Nanobody mutations against a DUF1064 domain-containing protein

Target sequence: MNATEAKFANYLRGLEITGEILWWRHEGIKLQLADNTTLNVDFNVMYADGLLVMIDVKGAKAIIEEDAKVKMKVAAEQFPFVFRYAFPRQKKDGGGWIIEEI

Starting nanobody sequence: DVQLVESGGGLVQPGGSLRLSCAYSGSISSIFIIDWYRQAPGKERELVAGIFVIGRNYADSTNYADSVKGRFTISRDSAKNTVYLQMNSLKPEDTAVYYCNAIVFRNRRKYDYWGQGTQVTVSS

A model of the two together, with the target as the first chain:
Amino acid sequence: MNATEAKFANYLRGLEITGEILWWRHEGIKLQLADNTTLNVDFNVMYADGLLVMIDVKGAKAIIEEDAKVKMKVAAEQFPFVFRYAFPRQKKDGGGWIIEEI
Amino acid sequence: DVQLVESGGGLVQPGGSLRLSCAYSGSISSIFIIDWYRQAPGKERELVAGIFVIGRNYADSTNYADSVKGRFTISRDSAKNTVYLQMNSLKPEDTAVYYCNAIVFRNRRKYDYWGQGTQVTVSS
């Protein structure tokens, strides 16, 4: 778990305490997309409304690799789950996280 | 409510094998998690292996602690509502009480259930 992911884990712990999410795990679910092709998203999160969300954490939007984008898009079409990217918001802009849906 | 019943524990020599069973029943959700934990005397309870059931038309997702990868296999027989832990190449350090845990999601809530535990002893 890198430093950015560790910060996101702390954010999720806060959401769990407030009851916004029910459960989370770091890399707890591997999704099979095809024979010999899996996707392991950084975080798996069950929201209180029953939504299972797969969240990939990046330091910035510009560093998302093209093959990672493809796997996420393919997964979003195959599975009934929600797939999102999370990026740190700069402190000058209020901090926290920017969440973008795939 | 969900009930969990573990079985299959026992005494085995180093290098031996055991298969643990966790029969689950009751108010299971369509997406749920069955985990095996273990606790040795004087140690914290630790995750050994898990199975995440993500839907009828999707393969289950499995995960393992590093200490058991390659030796233990978790599987599920959905017709029998049973999760198995096949434990091969057992070592004395695998000695513990093994617990089955279920996590289900209903009515905007998470529910955790635990079995009674089954003792596994690996000793000459």

The site is a largely hydrophobic stretch of the target's strands and loops. At the start, target Trp23 meets binder Ile33 (CDR1), Phe52 (CDR2), and Ile103, Phe105 and Lys110 (CDR3). CDR2 also reaches target Ile29, Leu52 and the Phe79 to Phe81 loop, while CDR3 reaches Leu22, Met46 and Ala48. Binder Asp35 forms a salt bridge with target Arg25, and framework Ser61 hydrogen-bonds to the backbone of target Lys30.

All structures, and all judgments of whether binding rises, falls or holds, are computed rather than measured. Numbering runs sequentially along each chain, not by an antibody scheme. Every mutation is in the binder, and each candidate is built on and compared with the best design so far.

Candidate 1. The mutation p.Ile33Pro is predicted to help binding. Proline keeps this CDR1 position against target Trp23. Binder Lys110 trades its Trp23 contact for a salt bridge with target Glu16, and the bridge from binder Asp35 to target Arg25 is lost. Proline restricts the backbone and may hold the loop in a favorable shape. Pro33 is carried forward.

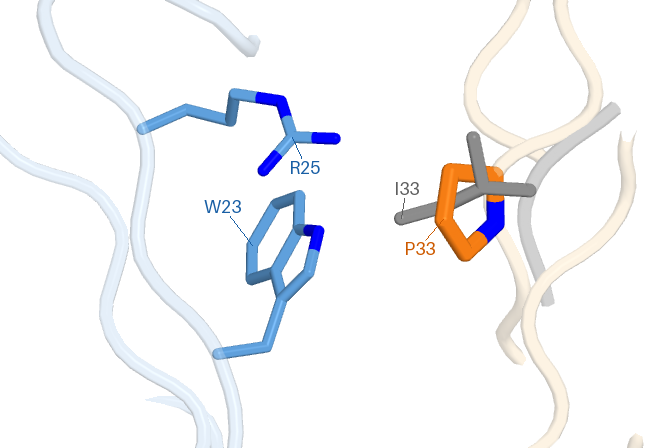
Position 33 with p.Ile33Pro near target Trp23 and Arg25, with the old side chain gray, the new one orange and target residues blue. Throughout, dashed lines are the polar contacts of just the one model drawn; the text counts only contacts that most of the models share.

Candidate 2. With p.Phe52Leu + p.Phe105Tyr introduced, predicted affinity falls sharply. The model cannot place the binder reliably. Binder Phe52 had covered target Trp23, Ile29 and Leu52, and Phe105 had covered Leu22, Trp23 and Met46. Shrinking one side chain and adding a hydroxyl to the other could disturb both hydrophobic patches, but this pair does not separate the effects.

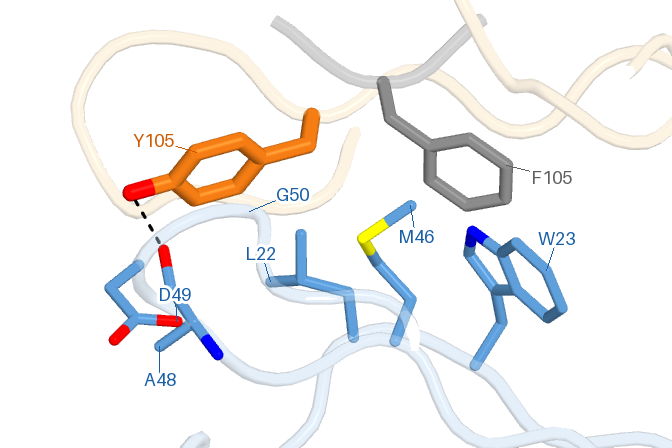
The p.Phe105Tyr mutation with target Leu22, Trp23, Met46 and Ala48.

Candidate 3. I'd call p.Phe52Met a loss for predicted binding. Methionine still reaches target Trp23 and Ile29 but no longer Leu52. The binder's Asp35 bridge returns and its Asn63 meets target Gly28, without making up the difference. A flexible chain probably fills this patch less well than a flat ring.

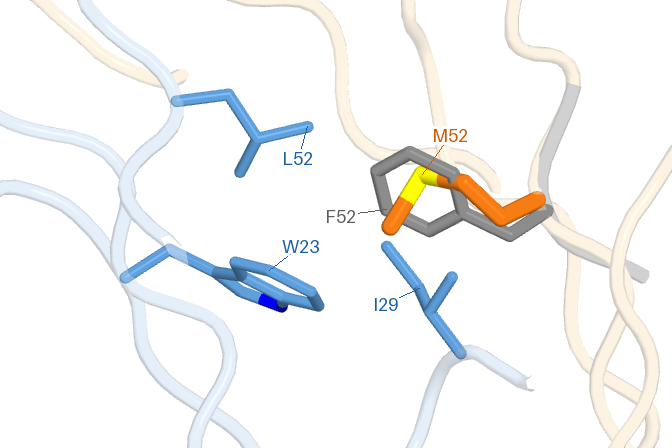
The p.Phe52Met mutation with target Trp23, Ile29 and Leu52.

Candidate 4. Computed binding strength for p.Phe105Val + p.Arg109Val is lower than for the best design so far. In CDR3, Val105 retains target Leu22 but gives up Trp23 and Met46, while position 109 only grazes Leu22 before and after. Binder Arg108 gains target Asp49, Lys110 regains Trp23, and the Asp35 bridge reappears. The missing ring is the likelier cause, though it is not isolated.

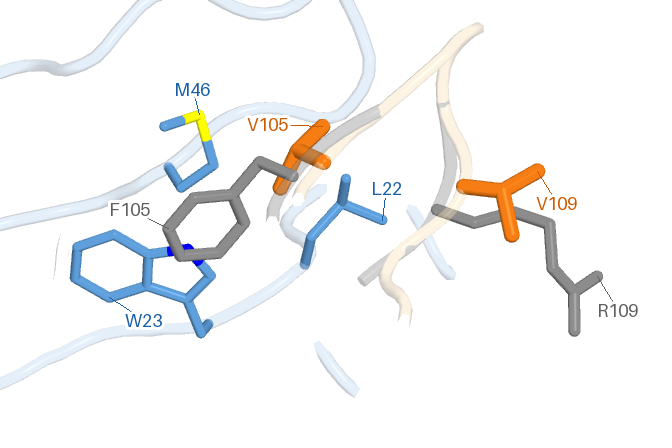
The mutations p.Phe105Val + p.Arg109Val with target Leu22, Trp23 and Met46.

Candidate 5. On its own, p.Phe52Leu is a predicted regression. Leucine holds target Trp23 and Leu52 but lets go of Ile29, even as the binder's Asp35 bridge returns. Like methionine, it covers only part of the patch. The drop is smaller than in candidate 2, suggesting that Tyr105 added to the damage there.

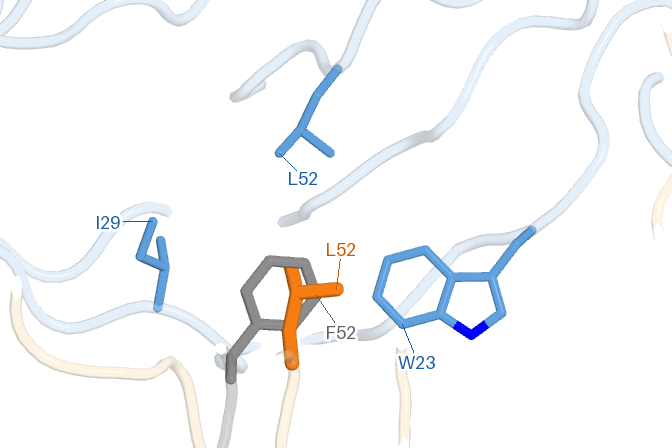
The p.Phe52Leu mutation with target Trp23, Ile29 and Leu52.

Candidate 6. Swap in p.Ile54Lys + p.Arg109Tyr and the binder is expected to be far weaker. No dependable binding arrangement emerges. In CDR2, Ile54 had rested against target Ile29 and Phe81, whereas Arg109 was marginal to the interface. Placing a charge against those nonpolar side chains is a plausible cost, although Tyr109 may contribute.

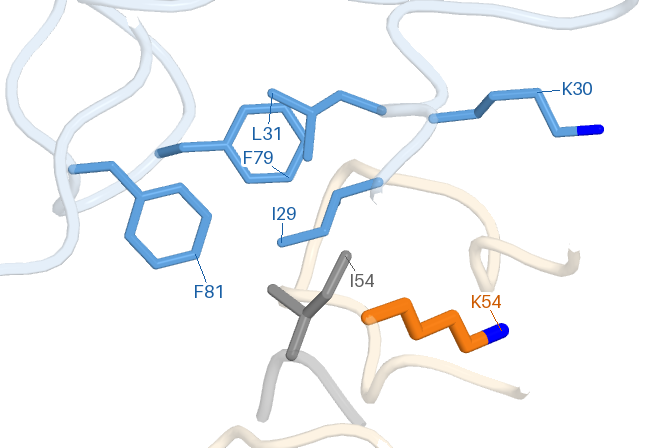
The p.Ile54Lys mutation, laid onto the earlier design's pose, with target Ile29, Phe79 and Phe81.

Candidate 7. The pair p.Tyr58Trp + p.Phe105Arg appears, in the model, to hurt binding badly. The binder's position becomes uncertain. Its CDR2 Tyr58 had lain against target Phe79 and Pro80, where tryptophan may be too bulky. Arginine would bring a charge to the target's Leu22, Trp23 and Met46 patch. Either could be responsible.

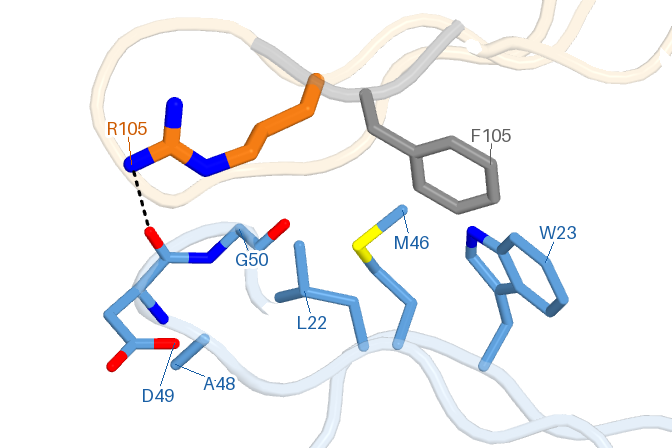
The p.Phe105Arg mutation with target Leu22, Trp23, Met46 and Asp49.

Candidate 8. With p.Lys110Gly introduced, computed affinity drops steeply. The complex can no longer be modelled with confidence. Binder Lys110 had paired its charge with target Glu16 and rested against Leu22. Glycine can do neither and may also loosen CDR3, so the loss cannot be assigned to the salt bridge alone.

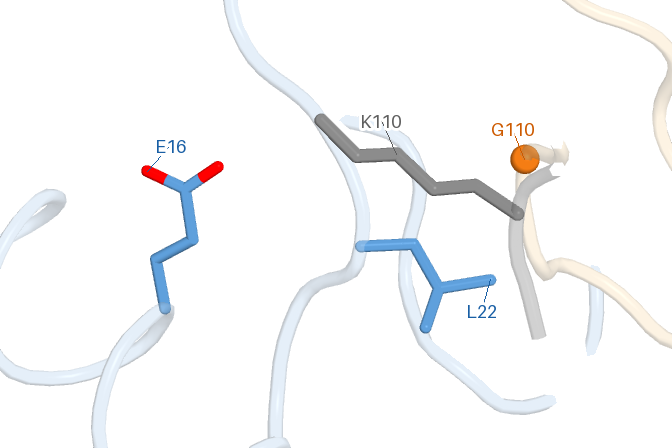
The p.Lys110Gly mutation, laid onto the earlier design's pose, with target Glu16 and Leu22.

Candidate 9. I'd count p.Pro33Phe + p.Arg108Gln as a setback for predicted binding. Phe33 reaches target Ile29 as well as Trp23, and position 108 moves from target Ala48 to Asp49. Binder Phe52 leaves Trp23 and picks up Phe81, Ile54 gains Phe79, and the Asp35 bridge returns as the Lys110 bridge breaks. The new ring may be displacing Phe52, though neither mutation is tested alone.

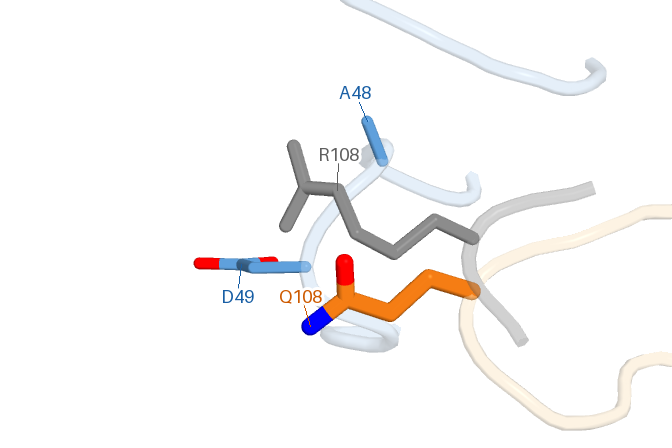
The p.Arg108Gln mutation with target Ala48 and Asp49.

Candidate 10. Modelled binding for p.Phe105Ile + p.Arg109Lys comes out below the best design so far. Ile105 keeps target Leu22 and Met46 but misses Trp23, and Lys109 stays peripheral. Binder Pro33 and Asp35 engage target Arg25, and Asn63 hydrogen-bonds to the Gly28 backbone, without rescuing the result. As with valine, an aliphatic side chain at 105 seems unable to span the whole patch.

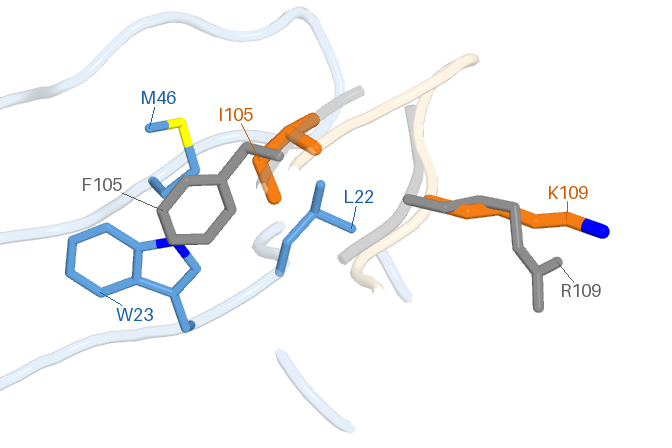
The mutations p.Phe105Ile + p.Arg109Lys with target Leu22, Trp23 and Met46.

Candidate 11. For p.Pro33Ile + p.Phe52Tyr, the prediction is a step backward. Ile33 still meets target Trp23. Tyr52 keeps Trp23 and Ile29, loses Leu52, and hydrogen-bonds to target Asn44 and the Gly28 backbone. Binder Ile103 and Lys110 return to Trp23, and the Asp35 bridge replaces the Lys110 bridge. The added hydrogen bonds bring no net gain, but undoing the helpful proline clouds the reading of tyrosine.

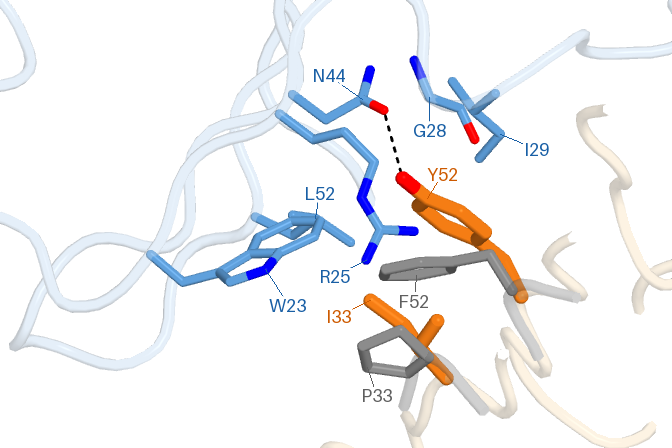
The mutations p.Pro33Ile + p.Phe52Tyr with target Trp23, Gly28, Ile29, Asn44 and Leu52.

Candidate 12. Swap in p.Ile54Leu + p.Arg56Lys and the binder is predicted to be far stronger. Leu54 meets target Ile29 and Phe81 just as isoleucine did, and CDR2 position 56 has no consistent target contact with either residue. The contacts do not explain the gain. Leucine's different branching might fit more snugly, but credit belongs to the pair. Both mutations are carried forward with Pro33.

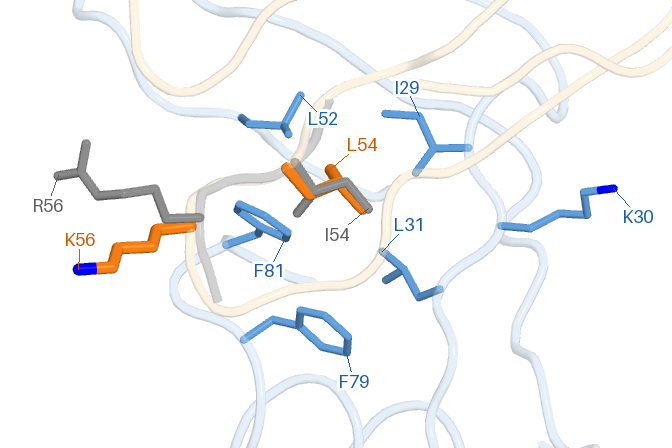
The mutations p.Ile54Leu + p.Arg56Lys with target Ile29, Leu52, Phe79 and Phe81.

Candidate 13. Taken alone, p.Phe52Tyr is predicted to harm binding severely. Tyrosine keeps target Trp23 and Ile29 but trades Leu52 for Gly28, this time without hydrogen bonds. Binder Phe32 moves onto Trp23, Ile29 and Leu52, while Ser61 loses its packing against target Lys30. The hydroxyl may be poorly accommodated in this nonpolar patch, forcing a costly rearrangement.

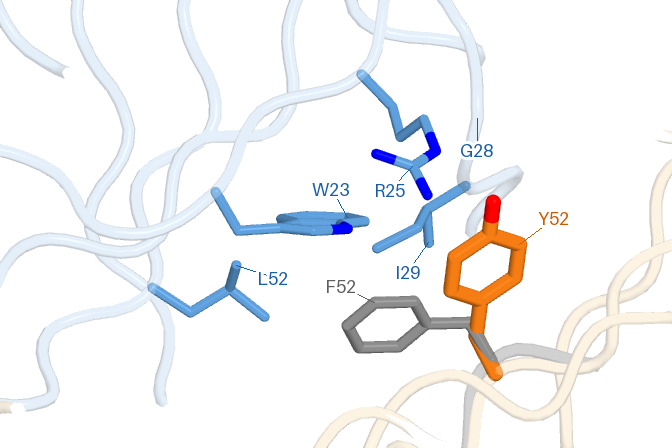
The p.Phe52Tyr mutation with target Trp23, Gly28, Ile29 and Leu52.

Candidate 14. With p.Tyr58Asp + p.Arg108Met introduced, expected affinity falls a long way. Asp58 abandons target Phe79 and Pro80, and Met108 only brushes Leu22 and Ala48, where arginine had rested against Ala48. Binder Lys110 gains a hydrogen bond to the Leu22 backbone, but framework Thr62 loses its backbone bond to target Lys30. A short acid is probably a poor substitute for a ring here, though both positions lose contact.

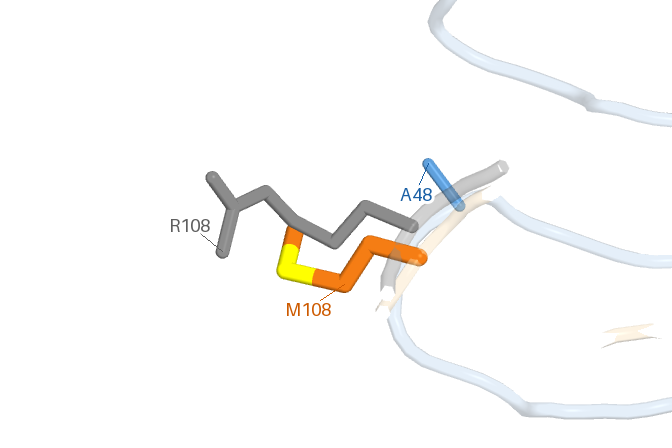
The p.Arg108Met mutation with target Ala48.

Candidate 15. I'd call p.Phe52Asp + p.Tyr58Ile a heavy loss for computed binding. The model finds no trustworthy placement for the binder. Both mutations remove CDR2 rings, one from target Trp23, Ile29 and Leu52, the other from Phe79 and Pro80. Burying aspartate in the first patch would likely be costly, but its share is unknown.

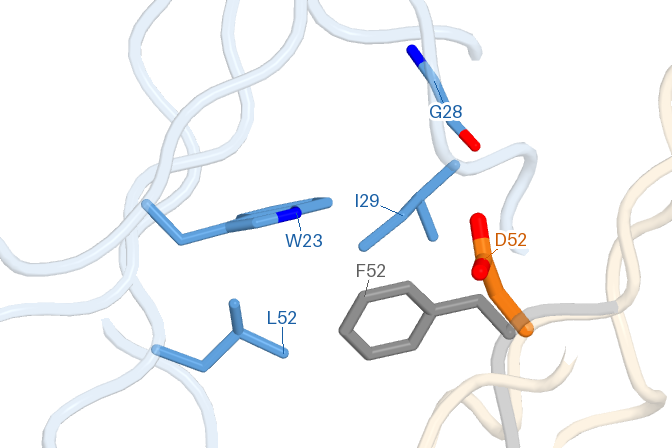
The p.Phe52Asp mutation, laid onto the earlier design's pose, with target Trp23, Ile29 and Leu52.

Candidate 16. Predicted binding strength for p.Pro33Arg is far below that of the best design so far. Proline by now only skims target Trp23. Arginine leans on it and hydrogen-bonds to the Gly28 backbone, but brings a positive charge close to target Arg25. Binder Phe32 gains Trp23 and Leu52, while Leu54 loses Ile29 and Thr62 its bond to Lys30. Repulsion and the loss of proline's rigidity plausibly outweigh the new contacts.

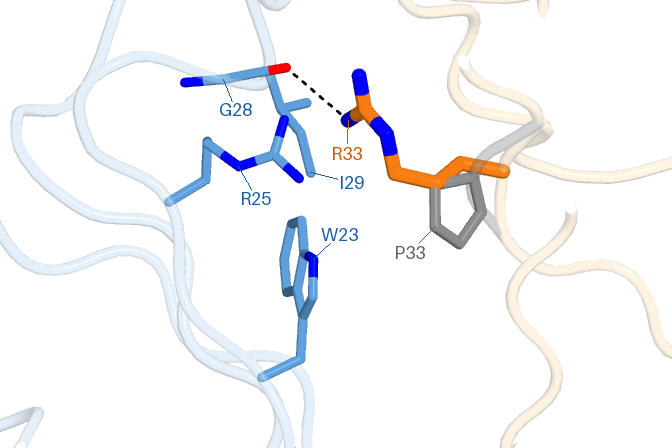
The p.Pro33Arg mutation with target Trp23, Arg25, Gly28 and Ile29.

Candidate 17. For p.Phe52Val, the model gives essentially no change in binding. Valine retains only target Ile29, giving up Trp23 and Leu52, while binder Ile31 in CDR1 gains target Met46, Leu52 and Phe81. That may compensate, so the ring is not indispensable. However, Phe32 moving in did not rescue tyrosine, and contacts alone do not explain why valine fares better than larger replacements. Phe52 stays.

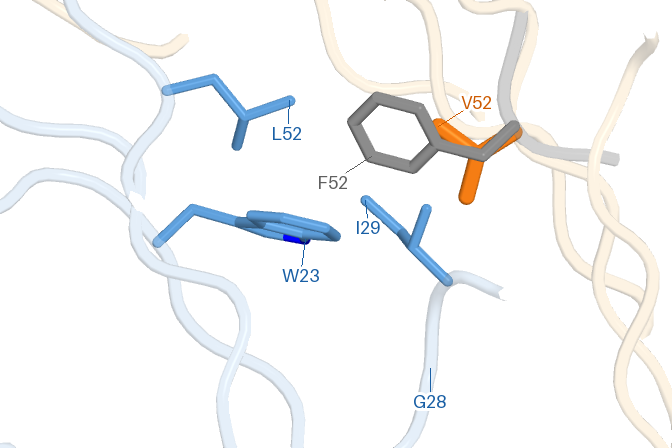
The p.Phe52Val mutation with target Trp23, Ile29 and Leu52.

Candidate 18. Swap in p.Leu54Met + p.Phe105Ile and the modelled binder ends up much weaker. Met54 adds target Phe79 to Ile29 and Phe81, while Ile105 again misses Trp23. Binder Ile31 gains Phe81, Ile103 gains Trp23 and Lys110 bonds to the Leu22 backbone. Against that, Ser61's packing and Thr62's hydrogen bond at target Lys30 disappear. These losses may outweigh the gains, though neither mutation is isolated.

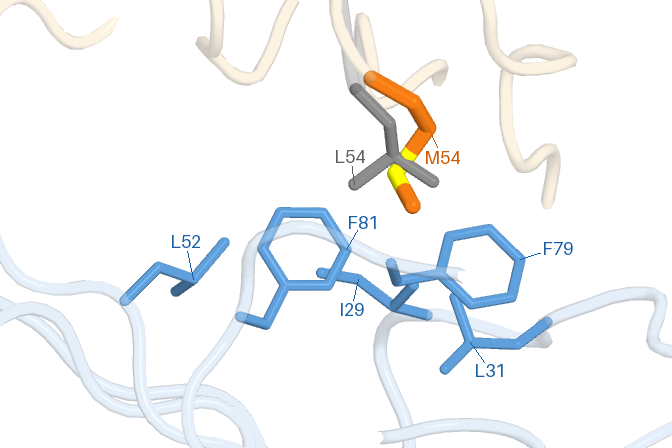
The p.Leu54Met mutation with target Ile29, Phe79 and Phe81.

Candidate 19. The pair p.Pro33Ile + p.Arg108Glu is computed to hurt binding greatly. Ile33 sits more firmly on target Trp23 than proline did, and Glu108 keeps Ala48, but Ser61's packing and Thr62's bond at target Lys30 are again lost. Removing proline was unfavorable before, and an acid near target Asp49 could add a penalty.

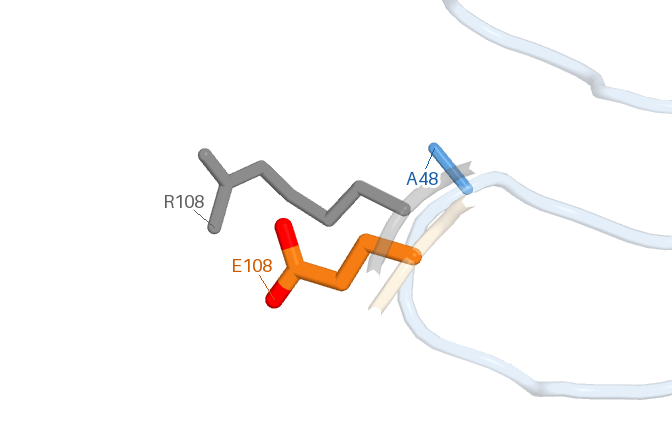
The p.Arg108Glu mutation with target Ala48.

The best design overall is candidate 12, carrying p.Ile33Pro + p.Ile54Leu + p.Arg56Lys. It is predicted to bind far better than the starting nanobody, and its interface is modelled with confidence.

Final sequence: DVQLVESGGGLVQPGGSLRLSCAYSGSISSIFPIDWYRQAPGKERELVAGIFVLGKNYADSTNYADSVKGRFTISRDSAKNTVYLQMNSLKPEDTAVYYCNAIVFRNRRKYDYWGQGTQVTVSS

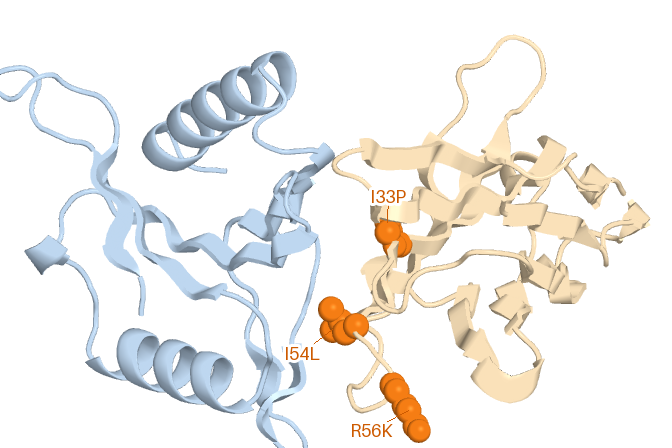
The whole final complex, with the target pale blue, the binder pale orange and the side chains that differ from the start as orange spheres.

For this target, the predictions favor well-fitted hydrophobic side chains on both sides of Trp23. Binder Phe52 spans target Trp23, Ile29 and Leu52, and only valine matches it, apparently with help from Ile31. Binder Phe105 spans target Leu22, Trp23 and Met46, and Tyr58 covers Phe79 and Pro80. Every replacement at 105 or 58 fares worse, though always alongside another mutation. Against target Ile29 and Phe81, the preferred residue is aliphatic Leu54, supported only together with Lys56.

Around that core, the predictions favor proline at binder position 33, perhaps for loop shape, and lysine at 110 beside target Leu22. They also favor keeping Arg108 at target Ala48, on evidence from paired mutations only. Framework Ser61 and Thr62 hold target Lys30, and weakening that hold accompanies several large predicted losses.

The computed results argue against charges in the hydrophobic patches, a hydroxyl at binder position 52, a positive charge near target Arg25 and glycine at binder position 110. They give little reason to pursue the bridge from binder Asp35 to target Arg25, which keeps returning in candidates predicted to be weaker. Fit appears to matter more than added contacts.